Target, a ribonucleoside-diphosphate reductase from the Patescibacteria group (possibly a single domain): MQNPIELTRRRLPDERKGFIHRFQIEGGHKGYITVGIYEDGTPGELFIVMSKGGSTLSGLMDTIAVSVSMLLQHGVPLKLLVKKFANTRFEPFGQTSNLCIPEATSISDYIFRWLGMKFLSLEELTEIGVLTKCHQCEKVIVGENTSYTCIACLSH

Starting nanobody, numbered sequentially along the chain: QVQLQESGGGLVQAGGSLRLSCKASGIIFSRYAMTWYRQAPGKERELVALIKGSGSRATVDSVKGRFTISRDNVQNTVYLEMNNLKPEDTAVYYCNAKRSAVFEHYWGQGTQVTVSS

Structure prediction before any mutation:
């Protein structure tokens, strides 16, 4: 009989720094991504707050947010999550309000692409191929095939 | 046992102000993101404002500049200060509490806000 696998959870402090990001995807799908960070600046918690409360989509986004938070707090690298879930295709999808991610193939694609652009280095993003070109500043960012996103625009 | 208790609603004339409160018990309040939603008759429940445990906050565009969300982590209370109220703000306002790594939806019972023209 094997010993149980011991899971070590890295908890966030009670006073949490982080980011709030507003997004909109075609079809009226609006909301906020909020991220709490550890003292070293790495992400450890995620909330997804949809503008339409109590919907099926809102419940699924909550499920994703809880799952990602648990994975991050148990040491799963964000890079792996972004690689797995960026570029997924399902409804809702379409044009977005984010100049650095002008189109998303799903809400999951948007969320993980945004997380990658916010928290991963350009080298890491290049390695996993999730960057696209910014329509406003035309800066080159490596993405799916030949697409790219402007990292400078993520600071706004 | 977790409870969220909204208060502060009522009838007010257009251009008036109200301050909603939501007192939480049974949770470590600073760990929760707090959100206000509202629901008018025949409409879906819609987001109004959110605030993280850290105090970082946001409001939706339709109420930006008129509504302010805030929280008091000592009193375990989240507030929605509503100014320059319009008839289209008439709704039941609900507070909601969420935290990371726990799939729980804590909702208050709601408080009615009615804005007469």

However plausible they look, all structures and binding effects here are computed predictions, not measurements.

Variant 1 takes the starting nanobody as its template and changes glycine 53 to proline in CDR2 and lysine 98 to arginine in CDR3. It is expected to reduce affinity sharply. In the template, the binder's Gly53 has no lasting contact, while Lys98 lies against the target's Phe47 and forms a salt bridge with its Asp62. The variant cannot be placed reliably on the target. Arginine preserves the charge, whereas proline restricts the backbone and may distort CDR2, though the edits are not separated here.

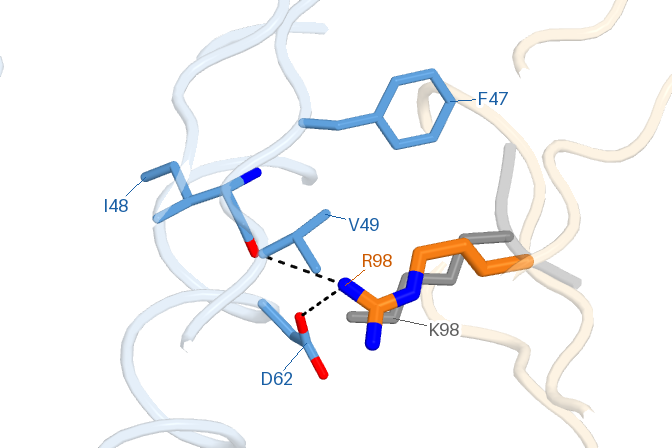
Lysine 98 to arginine near the target's Phe47 and Asp62, with the old side chain gray, the new one orange and target residues blue. In every panel, a dashed line is a polar contact in that particular model; the description keeps to bonds found in a majority of the models.

Variant 2 changes arginine 57 to serine in CDR2, and arginine 99 to glutamate and alanine 101 to leucine in CDR3. A large gain in affinity is expected. Arg99 only grazed the target's Phe47, but Glu99 forms salt bridges with the target's loop residues Arg9 and Arg16, despite lying near its Glu45. Leu101 extends alanine's contact with the target's Met70 to Arg9, Ser69 and Gln73. Position 57 stays marginal, while CDR1 gains hydrogen bonds to the backbone of the target's Asp14. Better charge matching and a fuller fit along the helix probably both help. This becomes the template.

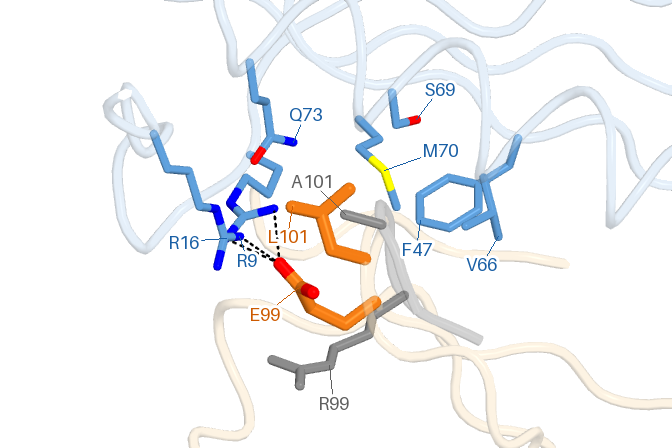
Alanine 101 to leucine and arginine 99 to glutamate, with the target's Arg9, Arg16, Met70 and Gln73.

Variant 3, with leucine 50 to isoleucine and threonine 59 to proline in CDR2, is expected to reduce affinity. Leu50 rested on the target's strand residues Ile20, Tyr32 and Val49, whereas Ile50 only skims Thr34 and Val49. Pro59 keeps the backbone hydrogen bond to the target's Tyr32. The loss may therefore reflect isoleucine's shape, which branches nearer the backbone and seems to fit this hydrophobic patch less well. The template stands.

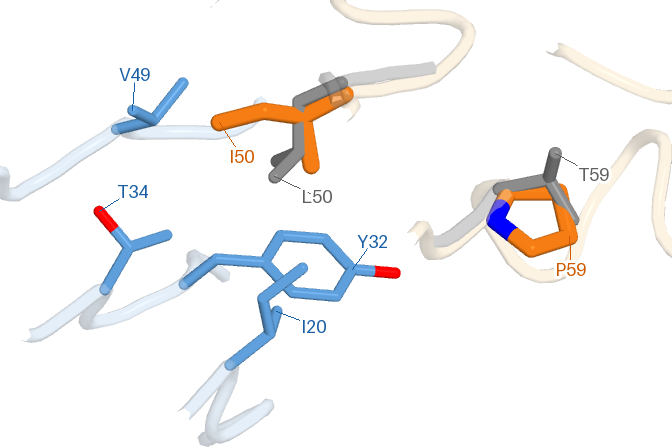
Leucine 50 to isoleucine and threonine 59 to proline, beside the target's Ile20, Tyr32, Thr34 and Val49.

Variant 4 combines arginine 31 to lysine in CDR1, serine 56 to threonine in CDR2 and glutamate 99 to aspartate. Affinity is expected to fall steeply. Lys31 loses arginine's salt bridge and backbone hydrogen bond with the target's Asp14, and the shorter Asp99 pairs with neither Arg9 nor Arg16 of the target. Thr56 sits more firmly than serine on the target's Ile20. Although every charge is conserved, the grip on the target's charged loop loosens, which probably explains the rejection.

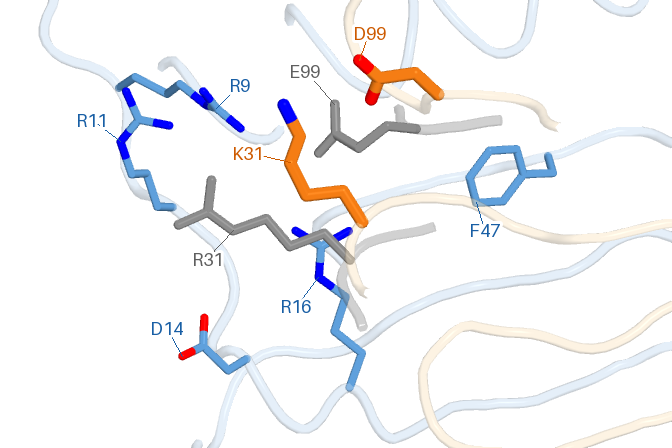
Arginine 31 to lysine and glutamate 99 to aspartate, near the target's Arg9, Asp14 and Arg16.

Variant 5 changes serine 54 to leucine in CDR2 and serine 100 to proline in CDR3, and is expected to reduce affinity greatly. Ser54 hydrogen-bonded to the backbone of the target's Arg16, and Ser100 to its Glu45 and Gln73. No dependable binding mode emerges, so the new contacts are unknown. Both edits remove a hydroxyl and proline also removes the backbone NH, so lost hydrogen bonding is a plausible cause. Neither is kept.

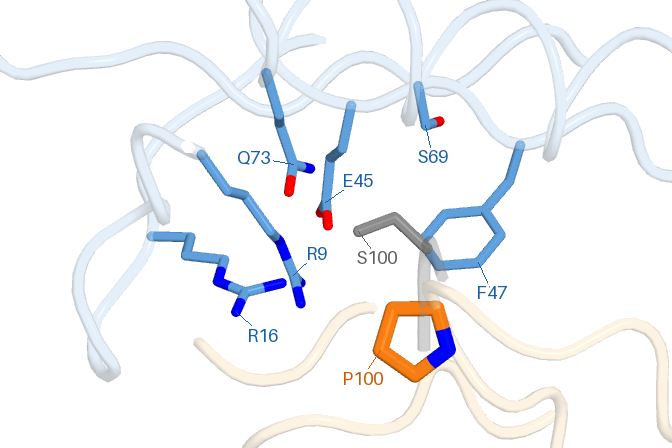
Serine 100 to proline, with the target's Glu45, Phe47 and Gln73.

Variant 6 changes leucine 101 to methionine and phenylalanine 103 to tyrosine, both in CDR3. Affinity is expected to stay about the same. Met101 retains leucine's contacts with the target's Arg9, Met70 and Gln73, though not Ser69. Tyr103 gives up phenylalanine's contact with the target's Val66, suggesting that this contact is dispensable or compensated. The template is unchanged.

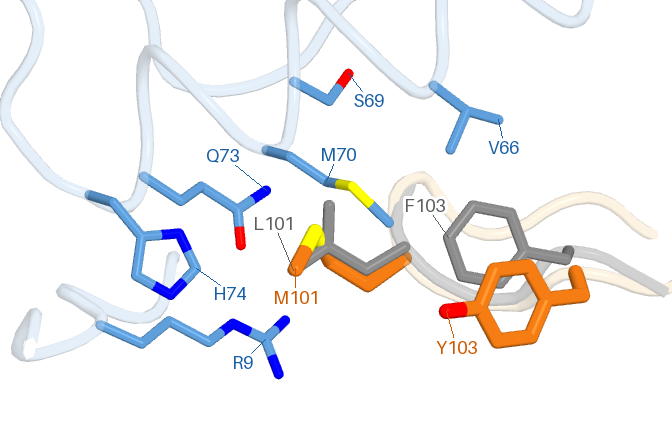
Leucine 101 to methionine and phenylalanine 103 to tyrosine, beside the target's Arg9, Val66, Met70 and Gln73.

Variant 7 changes glutamate 99 to arginine and leucine 101 to glycine. The pair is expected to reduce affinity severely. Arg99 forfeits the salt bridges to the target's Arg9 and Arg16, and Gly101, with no side chain, merely brushes the surface leucine covered. CDR1 also loses its hydrogen bonds to the backbone of the target's Asp14. This roughly reverses variant 2 and suggests that its gain came from CDR3. The variant is dropped.

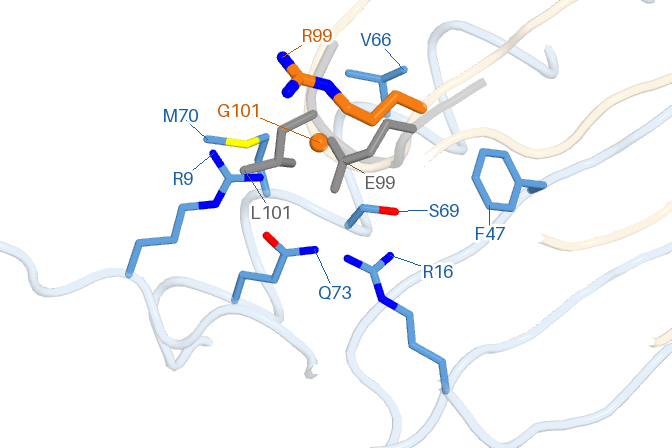
Leucine 101 to glycine and glutamate 99 to arginine, with the target's Arg9, Arg16, Ser69 and Met70.

Variant 8, with serine 56 to threonine and leucine 101 to aspartate, is expected to enhance affinity. Thr56 turns a glancing contact with the target's Ile20 into a steady one, likely through its added methyl group. Asp101 trades leucine's contacts along the helix for salt bridges with the target's Arg9 and Arg11. The binder's Glu99 lets go of Arg9, but its Ser30 and Ser54 gain backbone hydrogen bonds with the target's Arg16. Position 101 apparently can serve either the helix or the basic loop. Both edits enter the template.

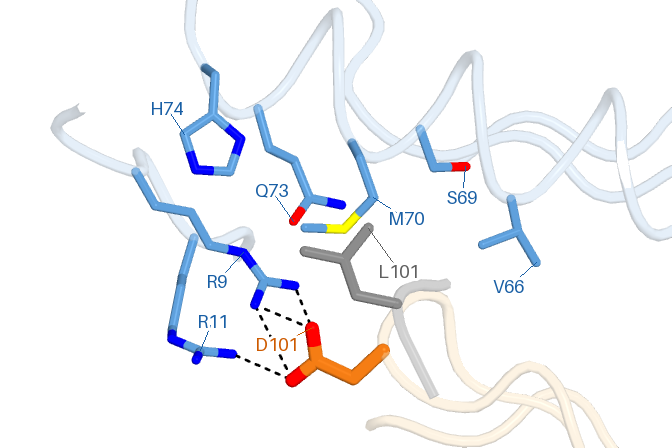
Leucine 101 to aspartate, among the target's Arg9, Arg11, Met70 and Gln73.

Variant 9 changes glycine 53 to arginine and aspartate 101 to lysine. A large loss of affinity is expected. The binder's Gly53 lay at the fringe of the target's Glu15 and Arg16, and Asp101 paired with its Arg9 and Arg11. The variant finds no convincing position on the target. Both edits bring positive charge toward arginines, so repulsion is plausible, and position 53 may also need glycine's flexibility. The template stays.

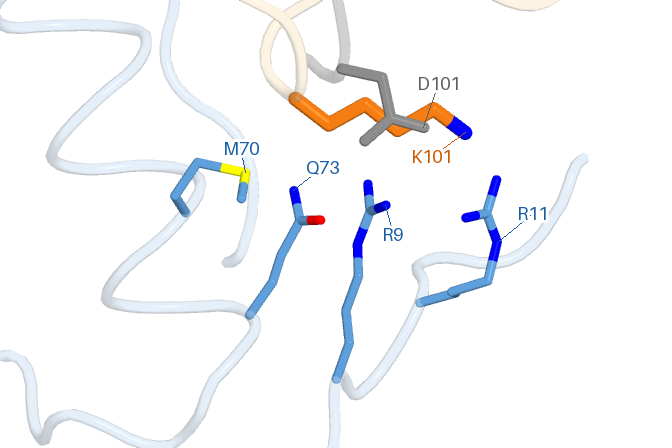
Aspartate 101 to lysine, near the target's Arg9 and Arg11.

Variant 10 changes glutamate 99 to aspartate, serine 100 to asparagine and aspartate 101 to glutamate. Together these are expected to reduce affinity markedly. Asp99 keeps the salt bridge to the target's Arg16. Asn100 exchanges serine's hydrogen bonds with the target's Glu45 and Gln73 for bonds to Ser69 and the Leu46 backbone. Glu101 pairs with the target's Arg16 instead of Arg9 and Arg11, and the binder's Arg31 loses its salt bridge to Asp14. Side-chain length seems to matter here as well as charge. None is retained.

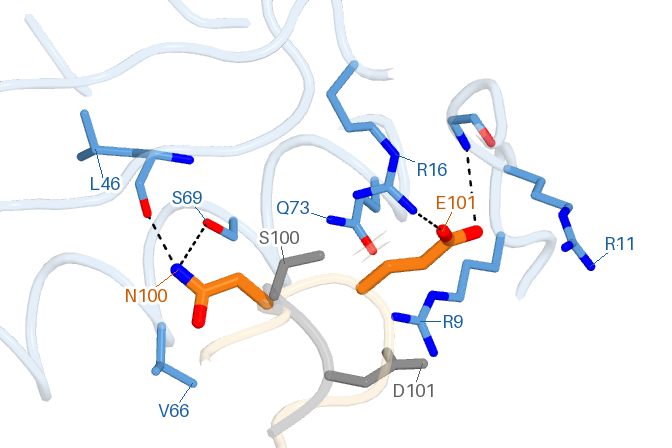
Serine 100 to asparagine and aspartate 101 to glutamate, with the target's Arg9, Arg11, Arg16, Leu46 and Ser69.

Variant 11 changes serine 30 to methionine and arginine 31 to histidine in CDR1, and histidine 105 to asparagine in CDR3. Affinity is expected to drop a long way. Met30 touches the target's Asp14 but lacks serine's hydrogen bonds to the backbone of Asp14 and Arg16. His31 hydrogen-bonds to Asp14 without arginine's salt bridge. Asn105 hydrogen-bonds to the target's Asp62, which histidine also touched, so the weakened CDR1 network is the likelier cause. The variant is set aside.

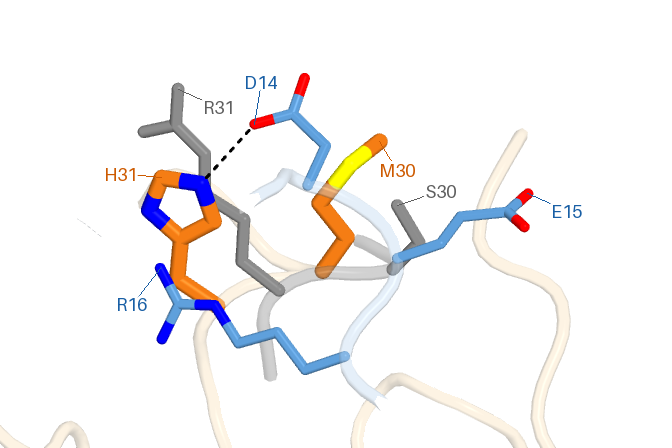
Arginine 31 to histidine and serine 30 to methionine, beside the target's Asp14, Glu15 and Arg16.

Variant 12 introduces serine 30 to tyrosine, lysine 52 to tyrosine in CDR2 and serine 100 to lysine, and is expected to reduce affinity heavily. The two serines supplied hydrogen bonds, and the binder's Lys52 lay across the target's Gly18 and Ile20. The modelled complex is too uncertain to show what replaces them. Larger side chains may crowd these sites, but no single edit can be blamed. The template holds.

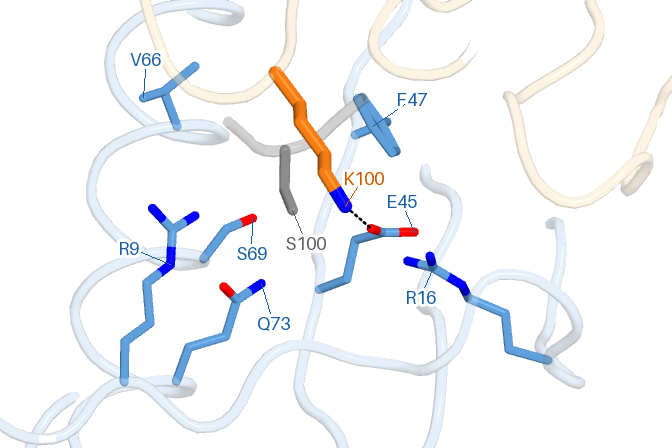
Serine 100 to lysine, near the target's Arg16, Glu45 and Gln73.

Variant 13 changes alanine 33 to methionine in CDR1 and lysine 98 to arginine. These edits are expected to enhance affinity. Met33 keeps alanine's contact with the target's Phe47 and also reaches Thr34, plausibly filling space over the strands. Arg98 stays on Phe47 and forms a salt bridge with the target's Asp62, which lysine lacked in this template. Its tolerance here points to Pro53 as the likelier problem in variant 1. This is the new template.

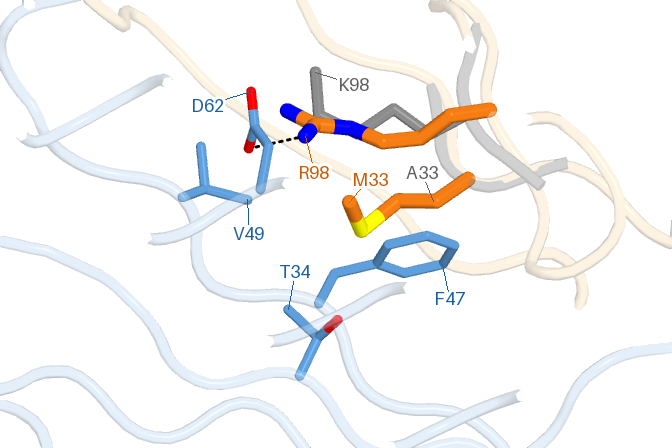
Lysine 98 to arginine and alanine 33 to methionine, with the target's Thr34, Phe47 and Asp62.

Variant 14 changes arginine 31 to leucine and serine 54 to glycine. The expected result is much lower affinity. Leu31 still touches the target's Asp14 and Arg16 but loses the salt bridge and backbone hydrogen bond to Asp14. Gly54 keeps a backbone hydrogen bond with the target's Arg16, but not serine's side-chain bond or its contact with Lys17. Relieving the repulsion between Arg31 and Arg16 apparently cannot offset these losses. Both edits are discarded.

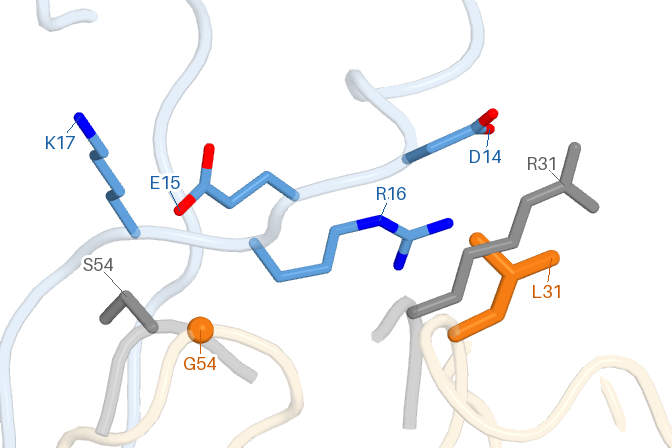
Arginine 31 to leucine and serine 54 to glycine, along the target's Asp14, Arg16 and Lys17.

Variant 15, with lysine 52 to tryptophan and glutamate 99 to leucine, is expected to reduce affinity substantially. The binder's Trp52 spreads further than lysine, covering the target's Arg16 to Gly18 and Thr34 to Gly36 and hydrogen-bonding to Thr34. Leu99, however, loses the salt bridge to the target's Arg16, and the binder's Ile28 and Ser30 lose contacts with Asp14. A broader footprint seems not to compensate for a looser hold on the loop. The template remains.

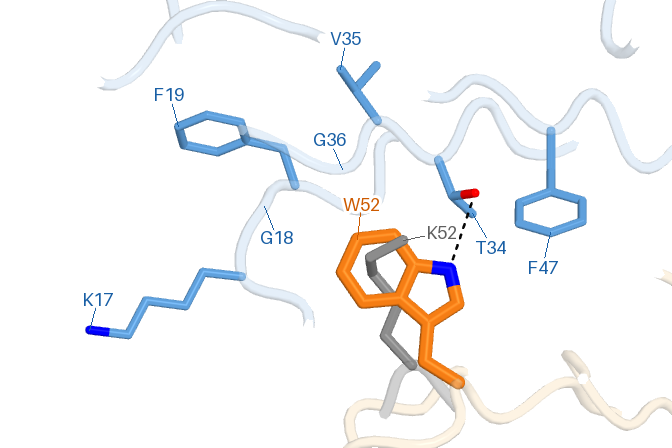
Lysine 52 to tryptophan, with the target's Lys17, Gly18, Thr34 and Gly36.

Variant 16 changes isoleucine 28 to valine in CDR1 and serine 100 to arginine. Affinity is expected to decline sharply. The shorter Val28 no longer holds against the target's Asp14. Arg100 touches the target's Glu45 but loses serine's hydrogen bonds to it and to Gln73, and brings positive charge close to Arg16. The binder's Ser30 also loses its bonds to the loop, as though the larger side chain had disturbed the fit. The edits are not adopted.

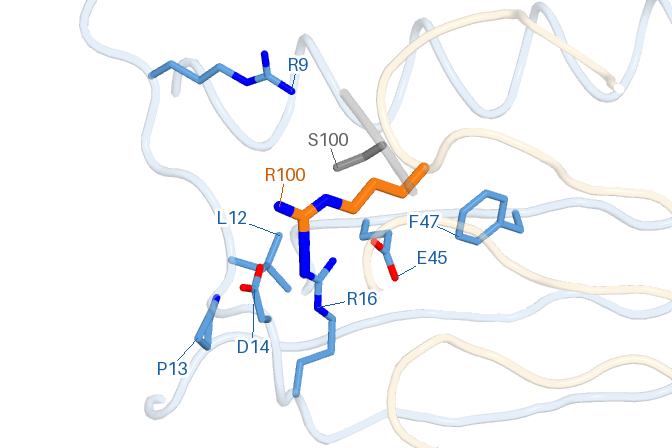
Serine 100 to arginine, near the target's Asp14, Arg16 and Glu45.

The best design overall is variant 13, which carries Met33, Thr56, Ser57, Arg98, Glu99 and Asp101. Its modelled interface is confident, and it is expected to enhance affinity greatly over the starting nanobody.

Final sequence: QVQLQESGGGLVQAGGSLRLSCKASGIIFSRYMMTWYRQAPGKERELVALIKGSGTSATVDSVKGRFTISRDNVQNTVYLEMNNLKPEDTAVYYCNARESDVFEHYWGQGTQVTVSS

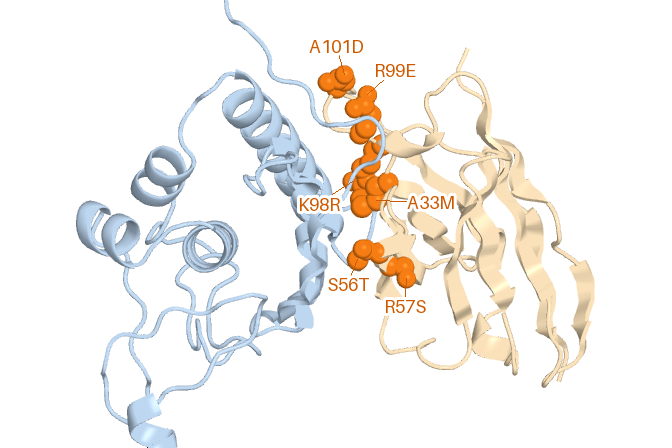
The whole final complex, with the target pale blue, the binder pale orange and side chains that differ from the start as orange spheres.

The predictions favor a binder that grips the target's charged loop from Arg9 to Lys17, although edits always came in groups and individual preferences are inferred. CDR3 does best with glutamate at 99 facing the target's Arg16 and aspartate at 101 facing Arg9 and Arg11, with leucine or methionine at 101 a workable alternative. Between them, a small serine at 100 bonds to the target's Glu45 and Gln73. The binder's Ile28, Ser30, Arg31 and Ser54 hold the loop from Asp14 to Lys17, with arginine favored for pairing with Asp14 and the serines for bonding to backbone.

Over the target's strands, the predictions favor nonpolar contact from the binder's Met33, Leu50 and Thr56, and Arg98 to cover Phe47 while pairing with Asp62. The binder's framework residues Arg45, Leu47 and Asp61 also contact the target but were never varied.

The predictions disfavor positive charge at binder positions 99 to 101, replacing Gly53 or Arg31, and bulk in place of the serines at 30, 54 and 100. Even conservative edits deserve caution when they alter the reach or branching of a side chain that already fits.